# Side-chain swaps in a minibinder against a putative ring-cleaving dioxygenase

An exposed strand lined with charged side chains poses an awkward chemical problem. Its polar groups are already well served by water, and a binder has to compensate for whatever water it displaces. The site here, on a putative ring-cleaving dioxygenase from Gammaproteobacteria, set glutamates and arginines close together, with loops on either side.

Target sequence: MFKVTGIDHIVLRTSKLEQMLHFYRGILGCEIERETPANTGLIQLRAGSALIDIVTVDSKLGRMGGGPPTNKDNNLDHFCLQLKSISEEAIKQHLESHGIEAGSFSERYGAQGFGQSIYIQDPEGNTVELRSEQ

Starting binder, 89 residues: RGLLTIEELLRAVAENPEVRVIIYVYELGEEEPEIYRFSGERARRVLSDLREYLERGELRAVYIAIMGNMSEEEAVAEVQAAFEELKRR

This is the structural model for those sequences.
Amino acid sequence: MFKVTGIDHIVLRTSKLEQMLHFYRGILGCEIERETPANTGLIQLRAGSALIDIVTVDSKLGRMGGGPPTNKDNNLDHFCLQLKSISEEAIKQHLESHGIEAGSFSERYGAQGFGQSIYIQDPEGNTVELRSEQ
Amino acid sequence: RGLLTIEELLRAVAENPEVRVIIYVYELGEEEPEIYRFSGERARRVLSDLREYLERGELRAVYIAIMGNMSEEEAVAEVQAAFEELKRR
């Protein structure tokens, strides 16, 4: 029978490609691993053992998902990225240096147990949680 | 420097897992490439897969640059020059 060993990738749709790439690659450090032609519309960013896929809404792949994303009534509330060991202060300093508004750290239960995490927003309004690995 | 066989590229990547590789893949009927960027370990698997696809005739061309001694810009220029040369044949 099936045995799930992890999330392979997630797919984010966007009408703000350059801003999204700046956020995930430029600020969060997820390097571009695969680019397809612009008409195909898929760019894949490496996030540890998984990929964050970005699909442009006006491309071949993106048109299958309908129009541009909205930030209302979302089914996906947020997702969390685990960072290589880093202090809370260093996280906040990095985010502030890039103009990212962040909330406060709170203790939350995640895949590695209880730990401190913080929420930020990407350019499409997705909530992204960040936490340091132990 | 110069052209390497796929086996020589795989060996170079295995010997230096920090080496950065950029791979341009042109599918049949496509003007624009898919572009892959990795360091050593992931490059090995992708190169093996691409070799199989190329042997089966599913790809038009594959260009590979190892960025140890050249910048990404220089590597891209080499790939573009190689592609233009092939179009004359």

Nothing here was measured; every structure and every outcome was computed.

In the starting model, the binder's second strand ran alongside target residues E33 to E35. The preceding binder loop reached target P37 and A38, while binder R42, on the second helix, lay near target E33 and R46. Each round was compared with the baseline, the best design up to that point.

## Round 1: S48L

Binder S48, on the second helix, had no persistent contact with the target. With leucine in its place, the binder was predicted to bind about as well as before.

The leucine did not engage the target either, which probably explained the indifference. Binder I35 picked up some packing against target E35, but the starting design remained the baseline.

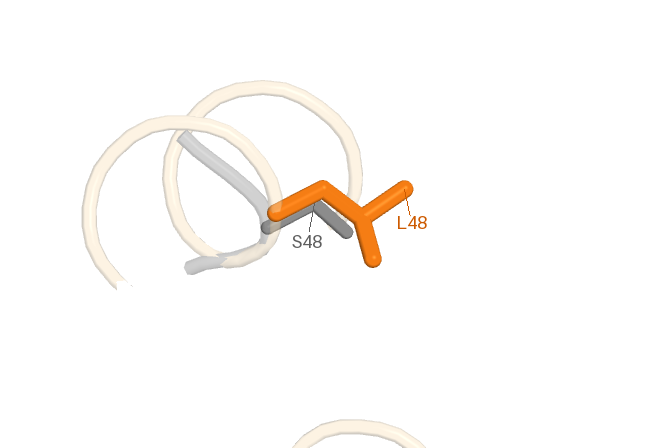
S48L, with the old side chain in gray and the new in orange; target residues, blue in close-ups, were too distant to draw here. The close-ups each come from a single predicted structure, whose polar contacts are dashed; a bond that most other predictions lack is treated as absent in the text.

## Round 2: E32Y

Binder E32, in the loop before the second strand, rested against target P37 and hydrogen-bonded to the backbone of target A38. The E32Y variant behaved in the calculations much like the baseline and was not kept.

Tyrosine held the proline contact without the hydrogen bond, and binder R42 stopped packing against target R46. An aromatic ring is a reasonable partner for proline, but the trade apparently brought no net gain.

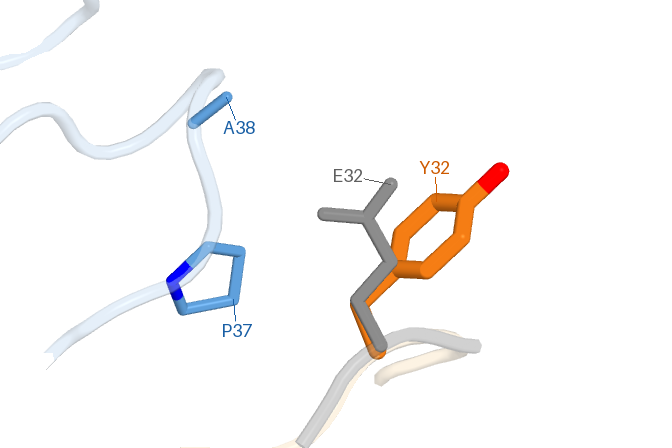
E32Y beside target P37 and A38.

## Round 3: Y53R

Binder Y53 sat on the second helix, without a lasting target contact. Following Y53R, the complex showed improved predicted binding, and this became the baseline.

The arginine found no steady partner on the target, so the contacts did not explain the gain. An effect on the binder's own fold or overall charge was possible.

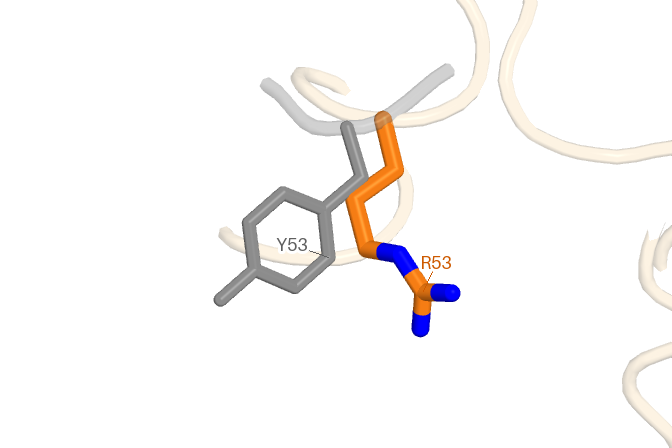
Y53R, with no target residue near enough to draw.

## Round 4: E32N, P33M and I35E

In the binder's loop, E32 leaned on target P37, and P33 only grazed target E35, T36 and P37. Binder I35, on the second strand, shared a backbone hydrogen bond with target E35. What the three swaps did was sharply reduce predicted binding, and they were dropped.

The variant could not be placed reliably on the target. I35E may have brought a carboxylate too near the target's glutamates, or losing the proline may have loosened the loop, but no single swap could be blamed.

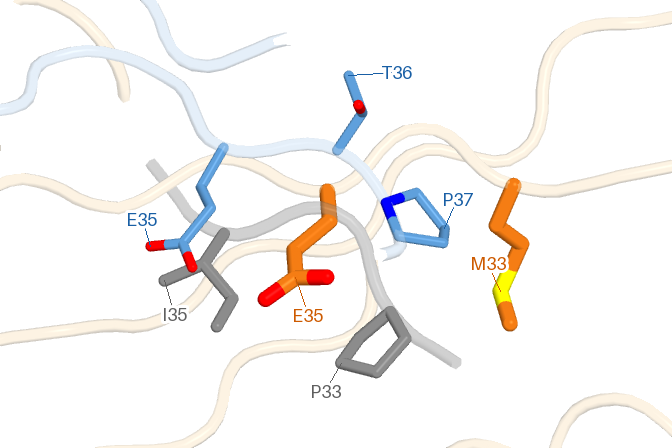
I35E and P33M with target E35, T36 and P37.

## Round 5: F38K

Binder F38, on the second strand, lay against target E33. As for lysine there, the prediction was looser binding, so phenylalanine stayed.

The lysine still packed against E33 and even formed a salt bridge with it, but its charge also came close to target R46. That repulsion, along with the loss of a hydrophobic side chain, probably outweighed the new ion pair.

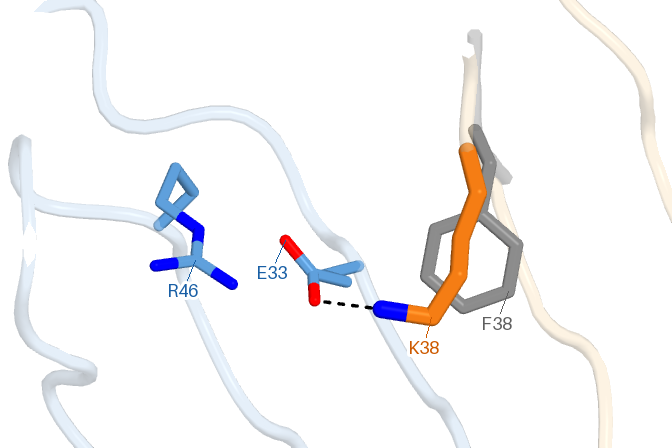
F38K with target E33 and R46.

## Round 6: Y36E

Binder Y36, in the middle of the second strand, both packed against target R34 and hydrogen-bonded to it. With Y36E in place, the binder was expected to bind far worse, and the swap was discarded.

No trustworthy docked arrangement emerged. Glutamate might seem a natural partner for arginine, but it lacks the broad face of a ring and favors strands less. Either shortcoming could have mattered, particularly as binder E34 already supplied R34 with a countercharge.

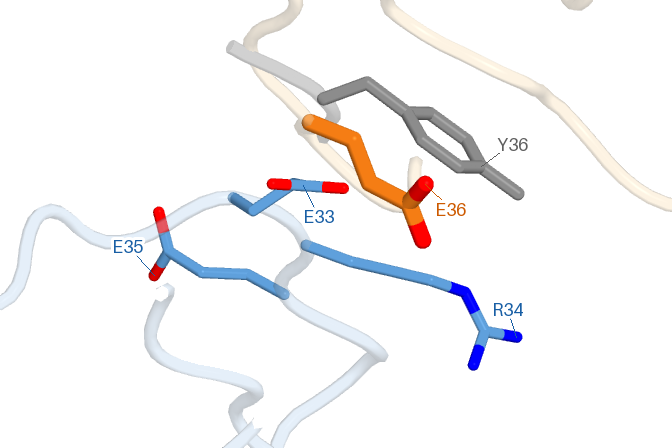
Y36E overlaid on the baseline pose, with target E33, R34 and E35.

## Round 7: E32M, R37H and R42K

Binder E32 touched target P37. Binder R37, on the second strand, paired its backbone with target E33 and formed a salt bridge with target E35. Binder R42 bridged to target E33 while lying against the like-charged target R46. The triple variant behaved as the baseline's equal in predicted binding and was not adopted.

Methionine kept the proline contact. Histidine retained the backbone bond, packed against target I32 and E33, and replaced the salt bridge to E35 with a hydrogen bond. Lysine preserved the bridge to E33 and stayed near R46 without packing against it. The even result could have concealed offsetting effects.

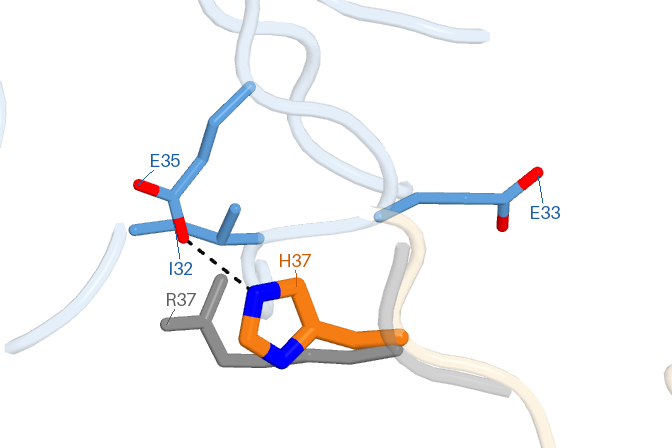
R37H with target I32, E33 and E35.

## Round 8: R37E

This swap reversed the charge of binder R37, which held target E33 by the backbone and target E35 by a salt bridge. Following R37E, the complex showed severely impaired binding in the prediction, and the baseline stood.

The model no longer settled on a dependable binding mode. The likely cause was repulsion, since a carboxylate now faced a stretch carrying two target glutamates.

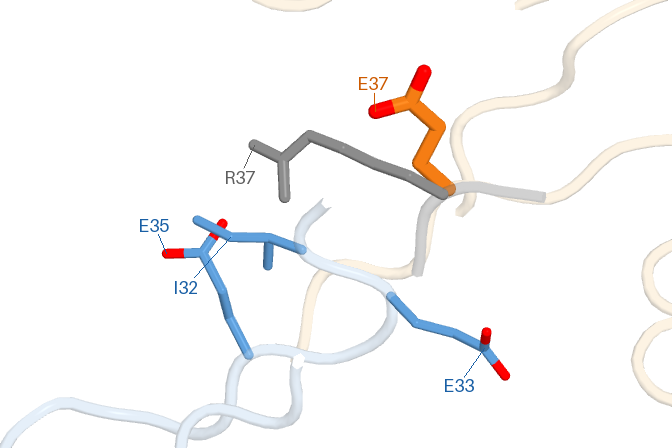
R37E overlaid on the baseline pose, with target I32, E33 and E35.

## Round 9: R37H

Here histidine replaced binder R37, the salt-bridge partner of target E35, with no accompanying swaps. Its effect was to reduce computed binding, so arginine was retained.

As in round 7, histidine kept the backbone bond, packed against target I32 and E33, and hydrogen-bonded to E35. A mostly neutral ring was probably an incomplete substitute for a positive charge. The comparison suggested that E32M, R42K or both had made up the difference earlier.

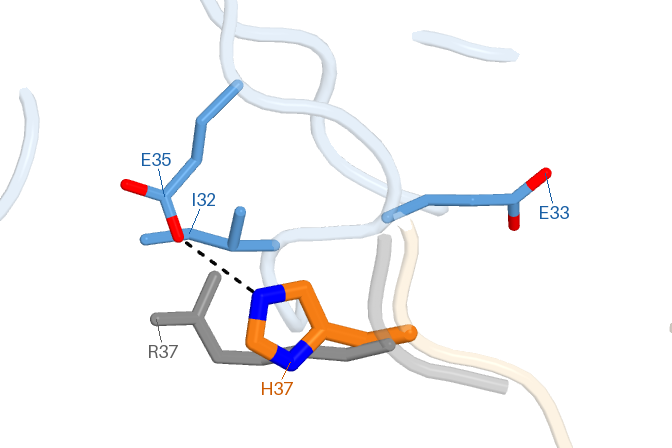
R37H alongside target I32, E33 and E35.

## Round 10: A14E

Binder A14, on the first helix, made no sustained contact with the target. For A14E, the prediction was tighter binding, and it joined Y53R in the baseline.

The glutamate did not engage the target, and the only interface change was that binder E34 lost its packing against target T36. The contacts offered no explanation for the improvement.

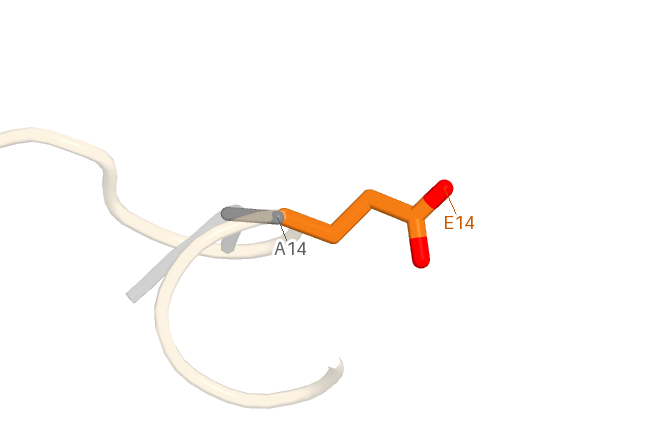
A14E, with no target residue within drawing distance.

## Round 11: L9A

Binder L9, also on the first helix, had no regular partner on the target. With alanine there, the modelled binder bound about equally well, and leucine was kept.

Alanine stayed out of the interface too, though contacts shifted elsewhere. Binder E34 and R37 gained packing against target T36 and I32, respectively. Binder E32 lost a hydrogen bond to target A38, which came and went between models, and binder R42 lost its packing against target R46. These shifts seemed either minor or mutually cancelling.

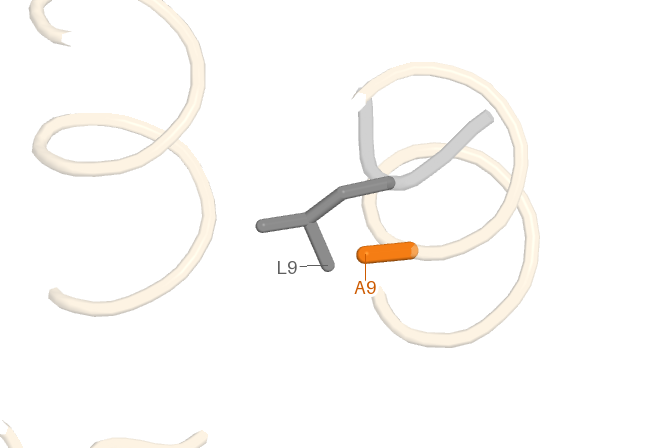
L9A, with no target residue close enough to show.

## Round 12: F38L, N69D and V76A

Binder F38 rested on target E33, whereas binder N69, in a loop, and V76, on the third helix, had no stable target contacts. This variant behaved as an improved binder in the calculations, and all three swaps were carried forward.

Leucine maintained the packing against E33, the other two positions stayed off the interface, and binder E34 regained its contact with target T36. Unlike the lysine of round 5, leucine brought no charge toward target R46, which may have made it acceptable. The gain itself could not be assigned to any one swap.

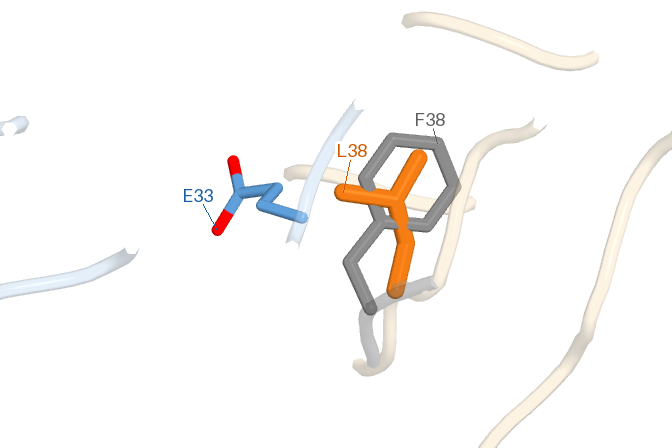
F38L with target E33.

## Round 13: E32D

This swap shortened binder E32, the loop residue against target P37, while preserving its charge. Afterward the complex showed essentially unchanged predicted binding, and the baseline held.

Aspartate still touched the proline, and a salt bridge appeared between binder R20 and target E31 without evident benefit. As with tyrosine, the proline contact seemed undemanding about side-chain identity.

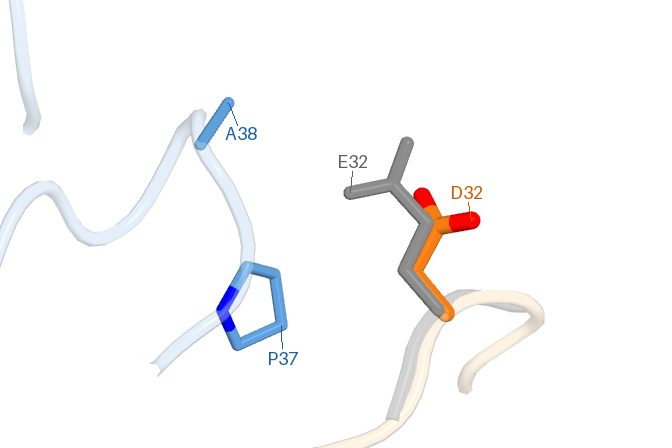
E32D with target P37 and A38.

## Round 14: E32N, I35T and L38R

Binder E32 contacted target P37, binder I35 paired with the backbone of target E35, and binder L38 lay against target E33. What these swaps did together was cut predicted binding drastically, and none was kept.

There was no credible pose from which to read contacts. By analogy with F38K, arginine at binder position 38 may have been repelled by target R46. However, this set also shared E32N and the loss of I35 with round 4, so the cause stayed unresolved.

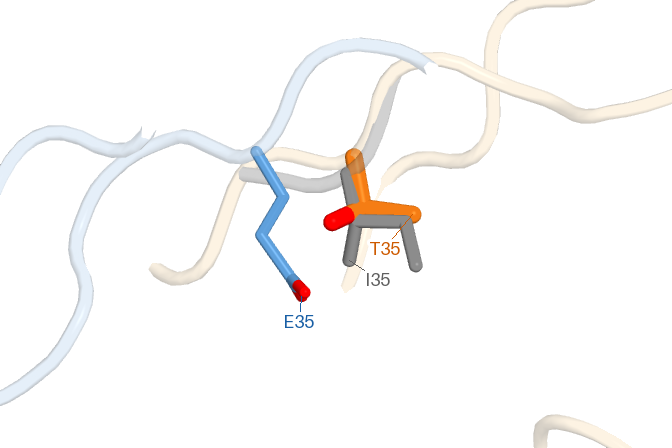
Binder swap I35T with target E35.

## Round 15: G2R

Binder G2, in the N-terminal loop, had no consistent target contact. With G2R, the binder was expected to hold the target much as the baseline did, and glycine stayed.

Arginine made no lasting contact either, so its charge probably just faced solvent.

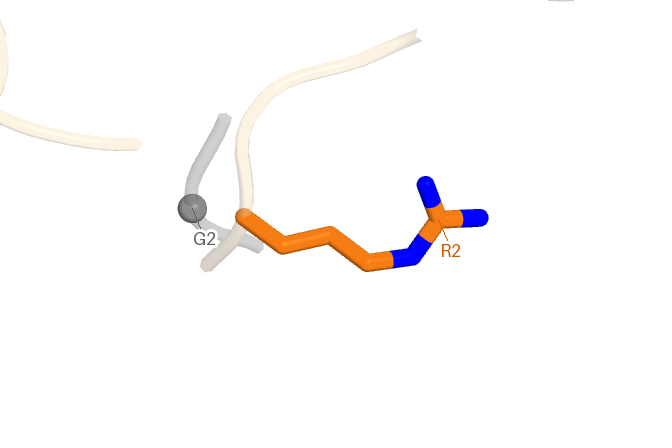
G2R, with no target residue near enough to appear.

## Round 16: R37M

Methionine, long but uncharged, replaced binder R37, with its backbone bond to target E33 and salt bridge to target E35. The variant behaved as a badly compromised binder in the prediction and was set aside.

The backbone bond survived and methionine packed against E35, but the salt bridge was gone. Taken with the glutamate and histidine variants, this suggested that E35 needed a hydrogen-bond donor, preferably a positively charged one.

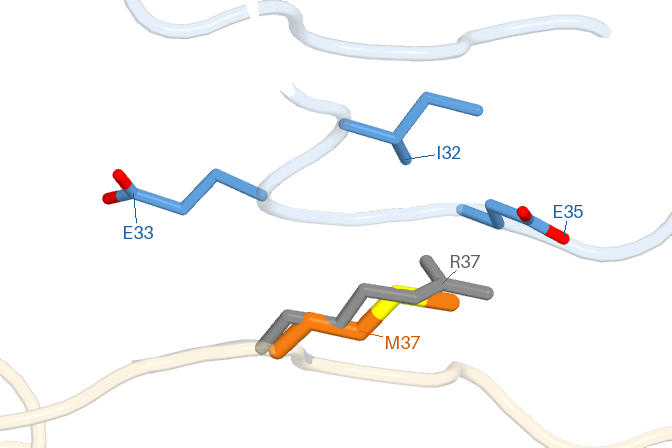
R37M with target I32, E33 and E35.

## The resulting design

The best design carried A14E, F38L, Y53R, N69D and V76A, and was predicted to bind far better than the start, with a confidently modelled interface. Of these swaps, only F38L was in steady contact with the target.

Final sequence: RGLLTIEELLRAVEENPEVRVIIYVYELGEEEPEIYRLSGERARRVLSDLRERLERGELRAVYIAIMGDMSEEEAAAEVQAAFEELKRR

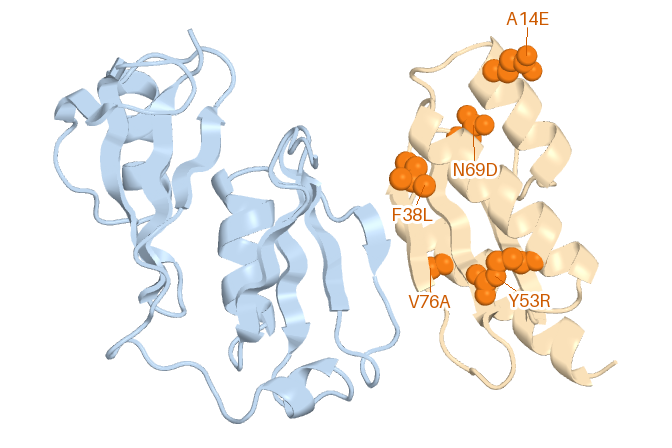
The whole final complex, with the target in pale blue, the binder in pale orange and the side chains that differ from the start as orange spheres.

## What this target wants from a binder

The predictions favored a binder strand paired with the target's, through backbone hydrogen bonds from binder I35 to target E35 and from binder R37 to target E33. The clearest side-chain preferences were arginine at binder position 37, opposite target E35, and tyrosine at 36, against target R34. Binder E34 also formed a salt bridge with target R34, though it was never varied. Binder position 38 did best with an uncharged, hydrophobic residue, leucine or phenylalanine, against target E33.

The predictions disfavored glutamate at binder position 36 or 37, removing the charge at 37 on its own, and positive charge at 38 near target R46. Keeping binder I35 looked prudent, although it was only replaced alongside other swaps. Binder position 32 tolerated several side chains, and 42 accepted lysine in one combination. Away from the interface, the predictions favored Y53R and A14E, for reasons the contacts did not reveal.